# Fitting a minibinder to an archaeal aspartic protease

A surface that mixes hydrophobic side chains, acidic groups and exposed backbone sets a binder a difficult chemical problem: it must cover the nonpolar parts without leaving polar groups deprived of both water and hydrogen-bond partners. The site examined here, on an archaeal clan AA aspartic protease, was of this kind.

Target sequence: MNDMNYDYERIFDKFHPVIRGTLMGPIKYQELTMMVDTGFEGYVLIPSRLYEKLGFRKYEHSALEFPIIETVNGMIMKMRSAPAKLCIGKLHIDIDVWTMPECNEILLGLKVLDELKVKLNGPEKVLEILNSKTKR

Starting binder sequence: MDDETDDGNTRTRRYRFRVRWRTEDGERTYTVVMTVVDDRETGIATIYIDMVDEDGNRWVAQAAIPASQATMGRVFLVPFRFFMRVMRR

Predicted complex (target, then binder):
Amino acid sequence: MNDMNYDYERIFDKFHPVIRGTLMGPIKYQELTMMVDTGFEGYVLIPSRLYEKLGFRKYEHSALEFPIIETVNGMIMKMRSAPAKLCIGKLHIDIDVWTMPECNEILLGLKVLDELKVKLNGPEKVLEILNSKTKR
Amino acid sequence: MDDETDDGNTRTRRYRFRVRWRTEDGERTYTVVMTVVDDRETGIATIYIDMVDEDGNRWVAQAAIPASQATMGRVFLVPFRFFMRVMRR
Repeated sequence: MNDMNYDYERIFDKFHPVIRGTLMGPIKYQELTMMVDTGFEGYVLIPSRLYEKLGFRKYEHSALEFPIIETVNGMIMKMRSAPAKLCIGKLHIDIDVWTMPECNEILLGLKVLDELKVKLNGPEKVLEILNSKTKR
Repeated sequence: MDDETDDGNTRTRRYRFRVRWRTEDGERTYTVVMTVVDDRETGIATIYIDMVDEDGNRWVAQAAIPASQATMGRVFLVPFRFFMRVMRR
């Protein structure tokens, strides 16, 4: 009876599995609805406006090496990241929060999913967290 | 954007760019062609990534998103996701 259920959310014309949690920034905490994305290998990706609003800029990692995209017209697209905490139900984990220019999405990636036992119920359009962690 | 064609149903955009990425052997550069194909009948944009490193090794990937979301910023998220999949720890 410690399961948590999240109805899928409609993203334009289809429903997508989501998880809700609290992202703890240096200035402000923010409840997020995060799109579950097994193609994202990090923890949490957020839009740059939210990243700035929560105060992560001052604490961002200077030693991290991300790929840097440079277009033929000289535009540079660089990923930024900072340490943070994420709370999902009773699960509290130290994470890196990531952002990139023109990102409009809030994503939850594999590094968070590695801490969860997740069931996708497609017919009911519900994501279920069965437990946060089991013994190794 | 390097070029664009549009035949009324299918819009194709092509972006050529470099990606710099740090590996255990130092910084490497990849030459990338990203092709975004919007199909108005299905409403789906398919994003193709074709990447070549300095040694001629080739990598390919693709993703699909709603065509209405296929802005420049959103489509450039795809190569970041691709590189994060191959990131070493």

The 89-residue minibinder met the target mainly through its second strand, which paired with target I68 and E70, and its first helix, which lay across the neighbouring surface. All structures and binding effects were computational predictions, presumably reasonable but never measured. Each mutant was built from and compared with the best design so far, called the baseline.

## D2E+R16K

Looking at D2E+R16K, the predicted binding verdict was neutral, and the baseline stayed unchanged. Binder position 2, on the first strand, only grazed target V72, and position 16, on the second, only grazed T71 and V72. Both edits preserved charge and left these contacts marginal.

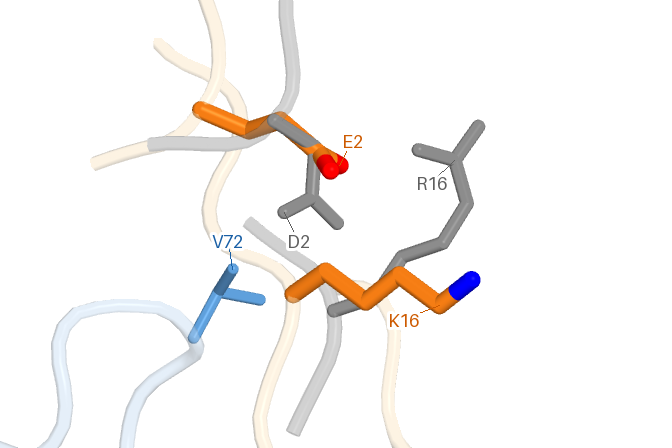
D2E+R16K near target V72, with old side chains in gray, new ones in orange and target residues in blue. Throughout, dashed lines are the polar contacts of just the one model drawn; only those that persist from model to model count as bonds in the text.

## R20H

The R20H mutant was predicted to associate more readily than the baseline, and replaced it. This second-strand position kept its backbone hydrogen bond with target I68 and exchanged a salt bridge to E70 for a hydrogen bond. Elsewhere, binder R74 switched from target E105 to D37. A compact polar side chain may have suited the paired strands, although the distant rearrangement could also have contributed.

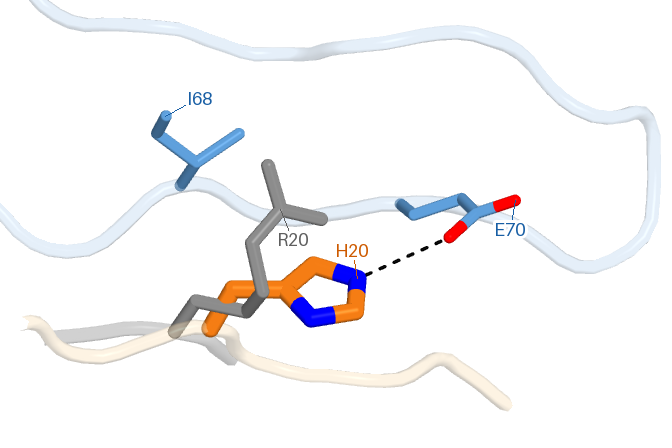
R20H beside target I68 and E70.

## F76L

Applied to the baseline, F76L disfavored predicted binding and was discarded. The helical phenylalanine had rested against target I69 and M77, whereas the mutant could not be placed reliably on the target. This version of the interface may have needed the broad ring.

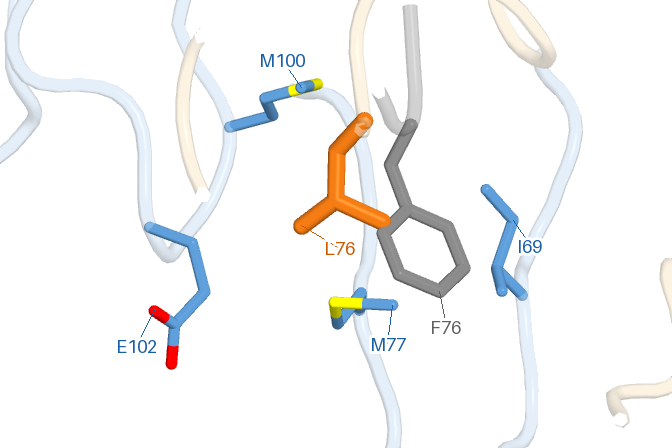
F76L with target I69, M77, M100 and E102.

## L77V

For L77V, the computed verdict was unfavorable, so leucine stayed. It had reached from the binder helix to target L45 and M100. With valine, no dependable bound arrangement emerged. Valine is shorter and less suited to helices, and either property might have been costly in this baseline.

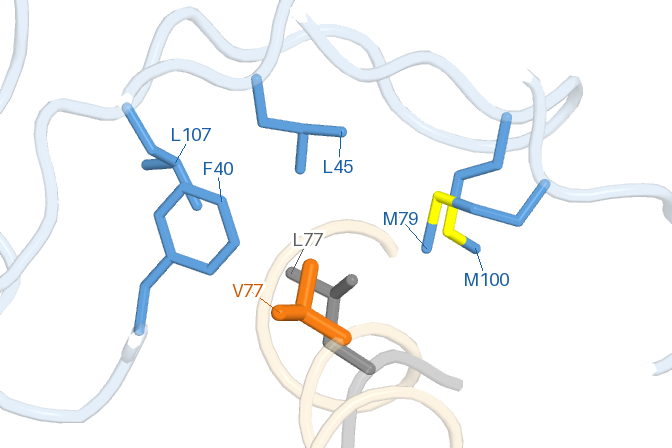
L77V with target F40, L45, M79, M100 and L107.

## H20W

The H20W mutant was expected to associate less readily than the baseline and was set aside. Backbone pairing with target I68 survived, but the hydrogen bond to E70 gave way to simple packing. Binder R16 gained a backbone hydrogen bond with target V72, which apparently did not compensate for the added bulk or the lost polar contact.

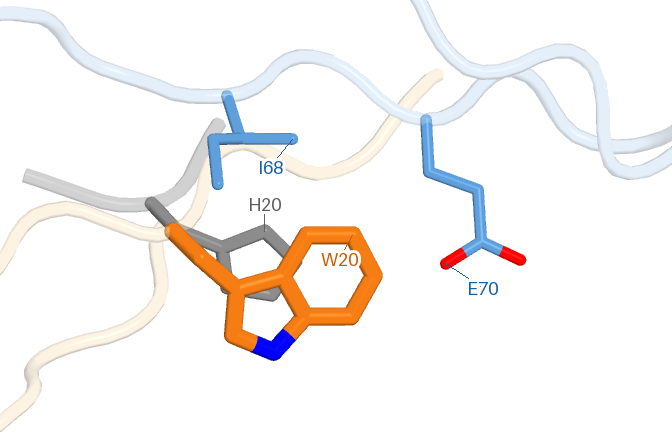
H20W beside target I68 and E70.

## R81Q

Applied to the baseline, R81Q strongly favored modelled binding and was carried forward. The helical arginine had touched target G39 and hydrogen-bonded to its backbone. Glutamine bonded to the backbone of both G39 and E41 and lay against F40 and E41, while binder L77 shifted from target L45 to F40. An amide can both donate and accept hydrogen bonds, which probably matched this loop better.

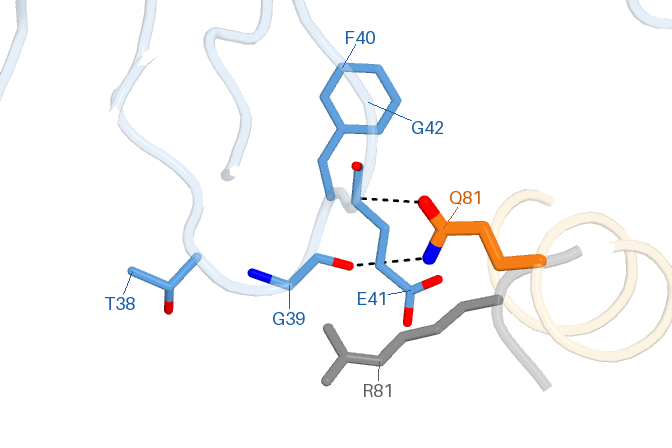
R81Q at the target segment from T38 to G42.

## R16W

Looking at R16W, the predicted verdict was neutral, and arginine was retained. Tryptophan, like arginine, only skimmed target T71 and V72, so the large ring seemingly found little to bury from this strand position.

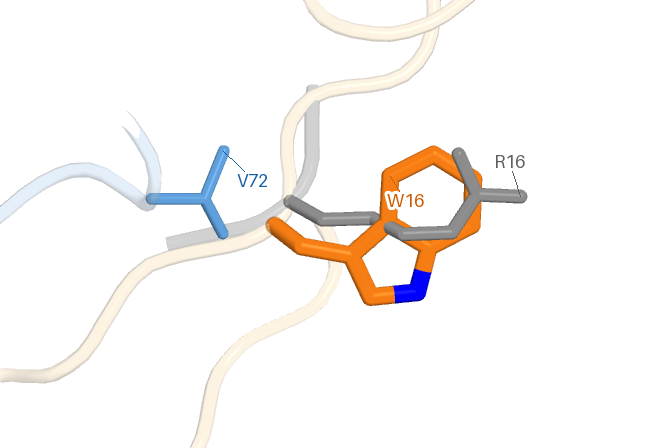
R16W near target V72.

## P79F

The P79F mutant was predicted to associate more readily and became the baseline. Both residues contacted target I69, but phenylalanine offered more nonpolar surface and restored the backbone NH that proline lacks. Either could have improved the seating of the helix. Consistent with such a shift, binder R74 gained a salt bridge with target E105 and contact with L107, and binder L77 regained target L45.

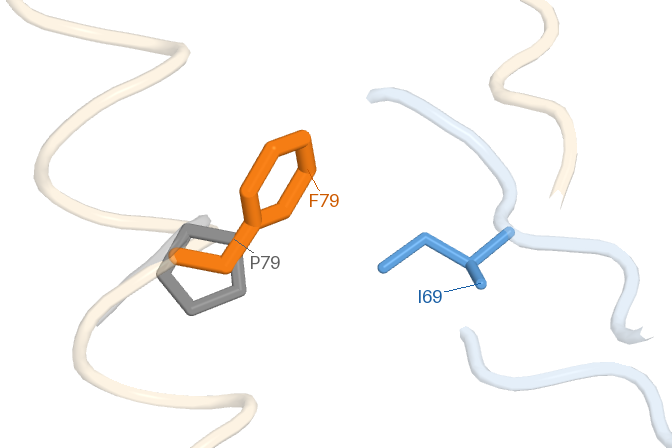
P79F beside target I69.

## F83L

Applied to the baseline, F83L disfavored computed binding and was dropped. Leucine still met target P67 from the helix, but binder V19 lost its contact with that proline, and binder R18 lost its salt bridge to target E70. The larger ring may have helped to hold the neighbouring strand in place.

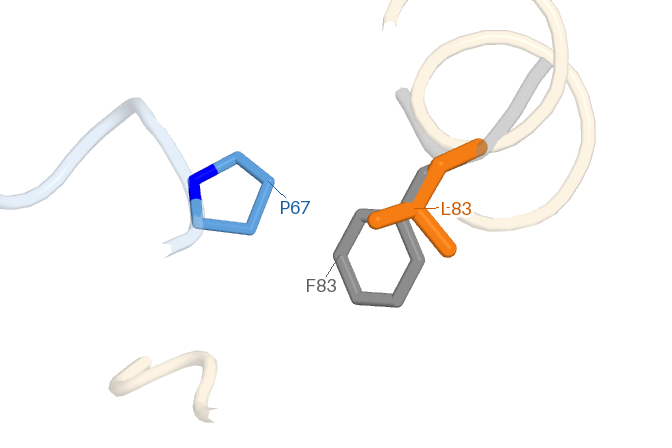
F83L beside target P67.

## R22Y+F80L

For R22Y+F80L, the predicted verdict was favorable, and both edits were kept. On the strand, tyrosine lay against target L64, as arginine had. On the helix, leucine retained target P67 and M79 but gave up I69, K78 and M100. Tyrosine might have covered L64 better, or leucine might have eased crowding, but the contacts did not explain the gain and neither edit was tested alone.

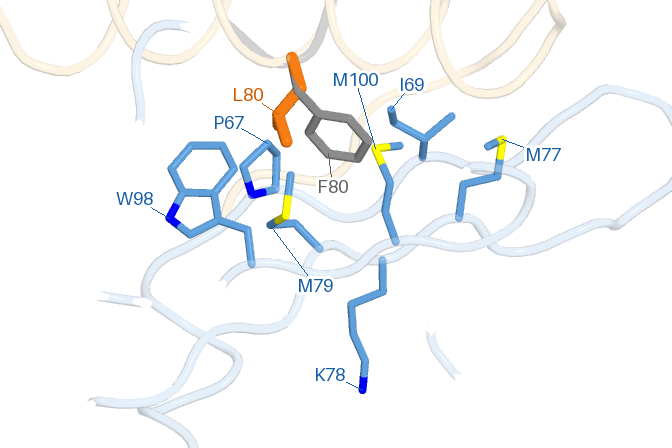
F80L with target P67, I69, M77, K78, M79, W98 and M100.

## F17Y+R85S

The F17Y+R85S mutant was modelled as associating less readily than the baseline and was not kept. Tyrosine on the strand held target I69 but lost T71, while serine on the helix made no lasting contact where arginine had formed a salt bridge with target E41. Binder H20 also lost its hydrogen bond to target E70. Either the added hydroxyl or the missing charge could have been responsible.

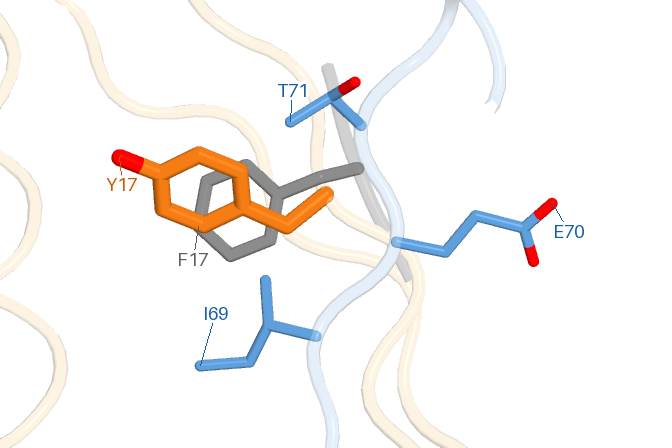
F17Y beside target I69, E70 and T71.

## R74M

Applied to the baseline, R74M was predicted to be binding-neutral and was not adopted. Methionine preserved the helix's packing against target E105 and L107 but surrendered the salt bridges to D37 and E105. Those ion pairs perhaps returned little more than the cost of removing water from the charges.

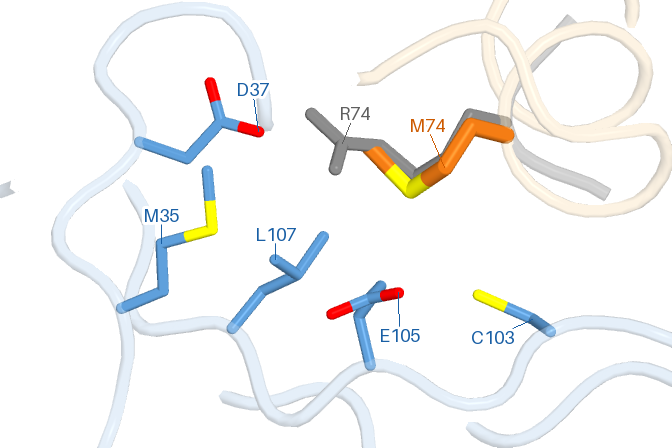
R74M with target M35, D37, C103, E105 and L107.

## Q81R

Looking at the reversion Q81R, the computed verdict was unfavorable, and glutamine remained. Arginine still bonded to the backbone of target G39 but lost the hydrogen bond to E41 and the contact with F40. Despite the nearby acid, this loop again appeared to prefer a neutral amide at this position.

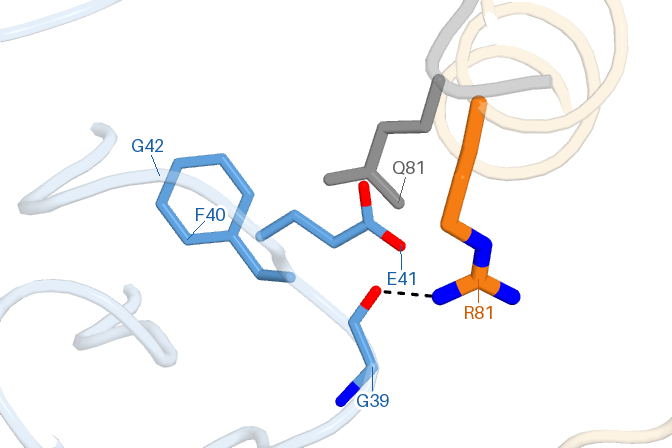
Q81R with target G39, F40, E41 and G42.

## T31D

The T31D mutant was expected to associate about as readily as the baseline, which stood. Neither side chain made a persistent target contact from the binder's third strand, so the new charge was probably too remote to matter.

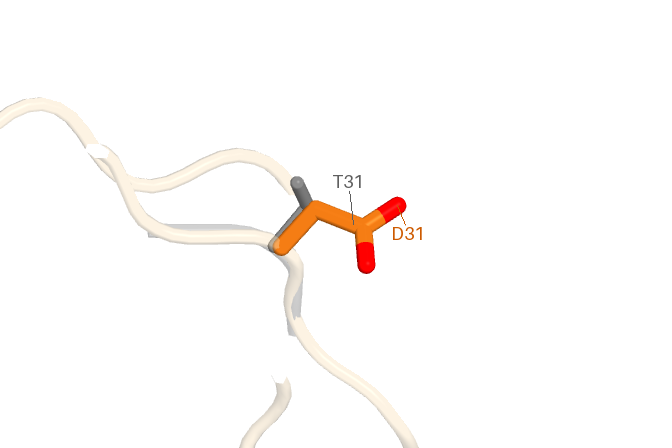
T31D, with no target residue close enough to be drawn.

## R18L+F76L

Applied together, R18L+F76L left predicted binding about level and were not retained. Binder L18 kept the backbone hydrogen bond with target E70 and added packing against it. Binder L76 held target M77 and M100 but lost I69. Since F76L alone had been harmful earlier, either the intervening edits had made the ring less necessary or R18L offset its loss; these possibilities could not be separated.

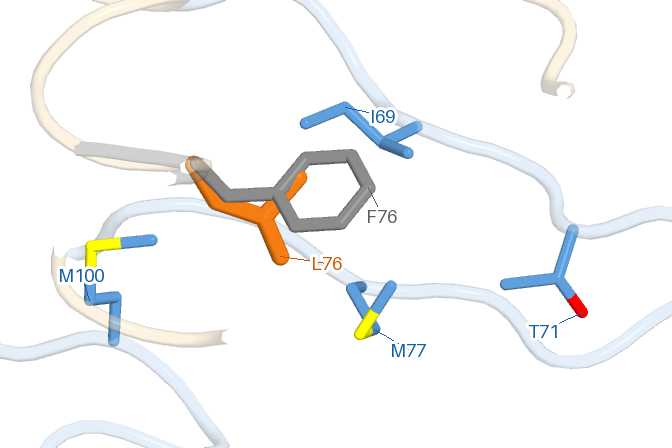
F76L with target I69, T71, M77 and M100.

## Y22F

For Y22F, the modelled verdict was neutral, and tyrosine stayed. Phenylalanine maintained the strand's contact with target L64 and also reached I68, suggesting that the hydroxyl contributed little.

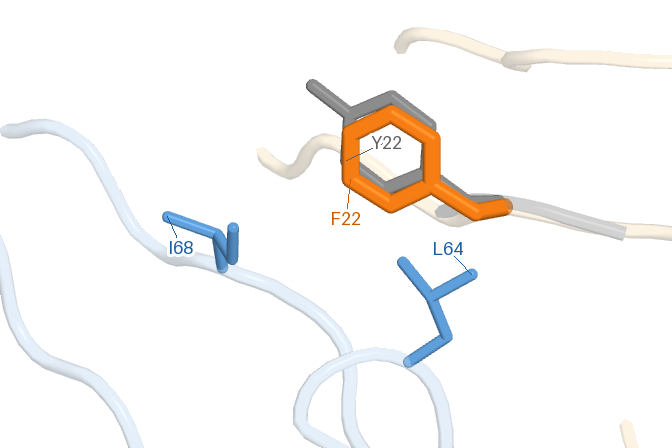
Y22F beside target L64 and I68.

## R74M+L77V

The R74M+L77V mutant was predicted to associate about as readily as the baseline and did not replace it. Methionine gave up the salt bridges and lay against target C103 and L107. Valine kept target F40 and traded L45 and W98 for M79 and M100. In contrast to the earlier L77V mutant, the helix found an alternative fit, perhaps helped by methionine or by the accumulated edits.

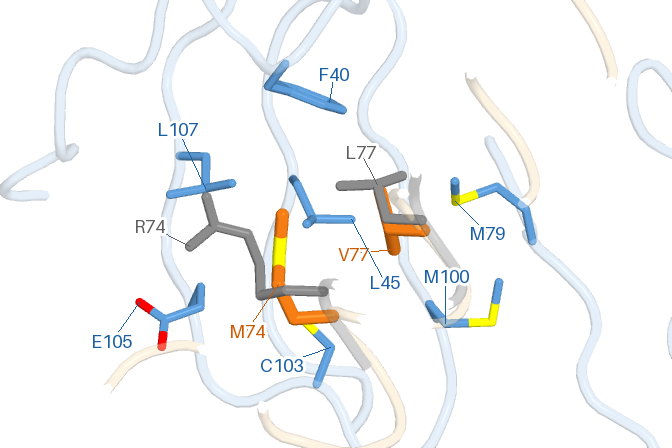
R74M+L77V with target F40, L45, M79, M100, C103, E105 and L107.

## M72Y

Applied to the baseline, M72Y was computed to be binding-neutral and was left out. The helical methionine had only brushed target M75 and M77, whereas tyrosine settled against M77 and E102. Any benefit may have been cancelled along the strand, where binder R16 lost its backbone bond with target V72 and binder F17 lost target T71.

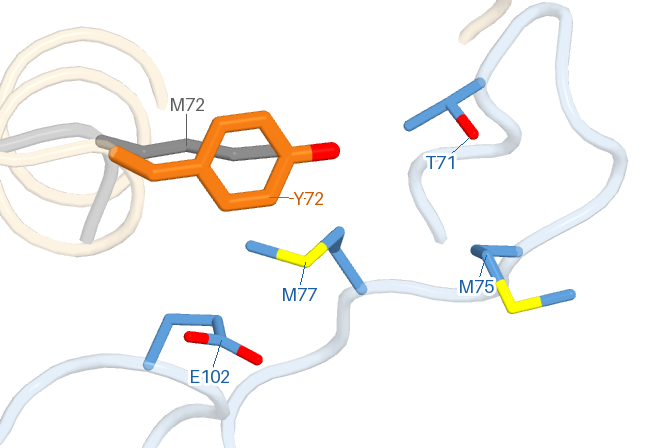
M72Y with target T71, M75, M77 and E102.

## R20H+R22Y+P79F+F80L+R81Q

The best design overall carried these five edits and was predicted to bind far better than the starting binder, with a confidently modelled interface.

Final binder sequence: MDDETDDGNTRTRRYRFRVHWYTEDGERTYTVVMTVVDDRETGIATIYIDMVDEDGNRWVAQAAIPASQATMGRVFLVFLQFFMRVMRR

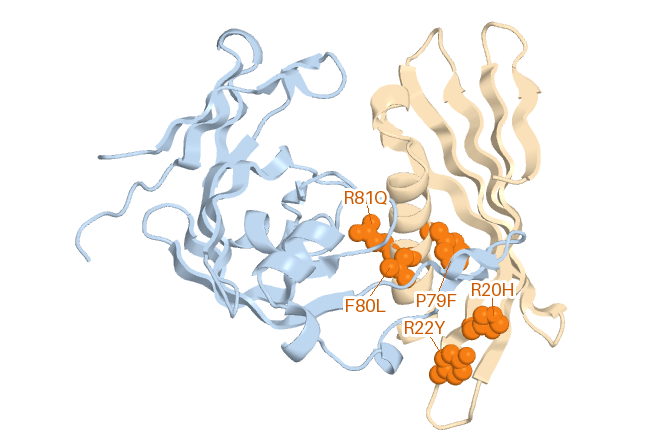
The whole final complex, with the target in pale blue, the binder in pale orange and side chains that differ from the start as orange spheres.

The predictions favored a binder that paired its strand with the target backbone, through positions 16, 18 and 20 opposite target V72, E70 and I68, and covered the adjoining nonpolar surface. Binder F17, F76 and F79 surrounded target I69, while binder V19, W21, L80, F83 and M84 gathered around target P67, and binder L77 reached target F40, L45 and W98. Phenylalanine was preferred to proline at binder position 79 and to leucine at 83. Leucine at 80 served well alongside either aromatic residue tried at 22.

Among polar residues, the predictions favored well-placed hydrogen bonds, most clearly from glutamine at binder position 81 to the backbone of target G39 and E41, and also from histidine at 20 to target E70. Positive charge was dispensable at 74, and edits at the peripheral positions 2, 16, 31 and 72 made little difference. The modelled results argued against arginine at 81, tryptophan at 20 and the combination F17Y+R85S. They also advised caution with smaller side chains at 76 and 77, which were tolerated only in an improved baseline and alongside another edit.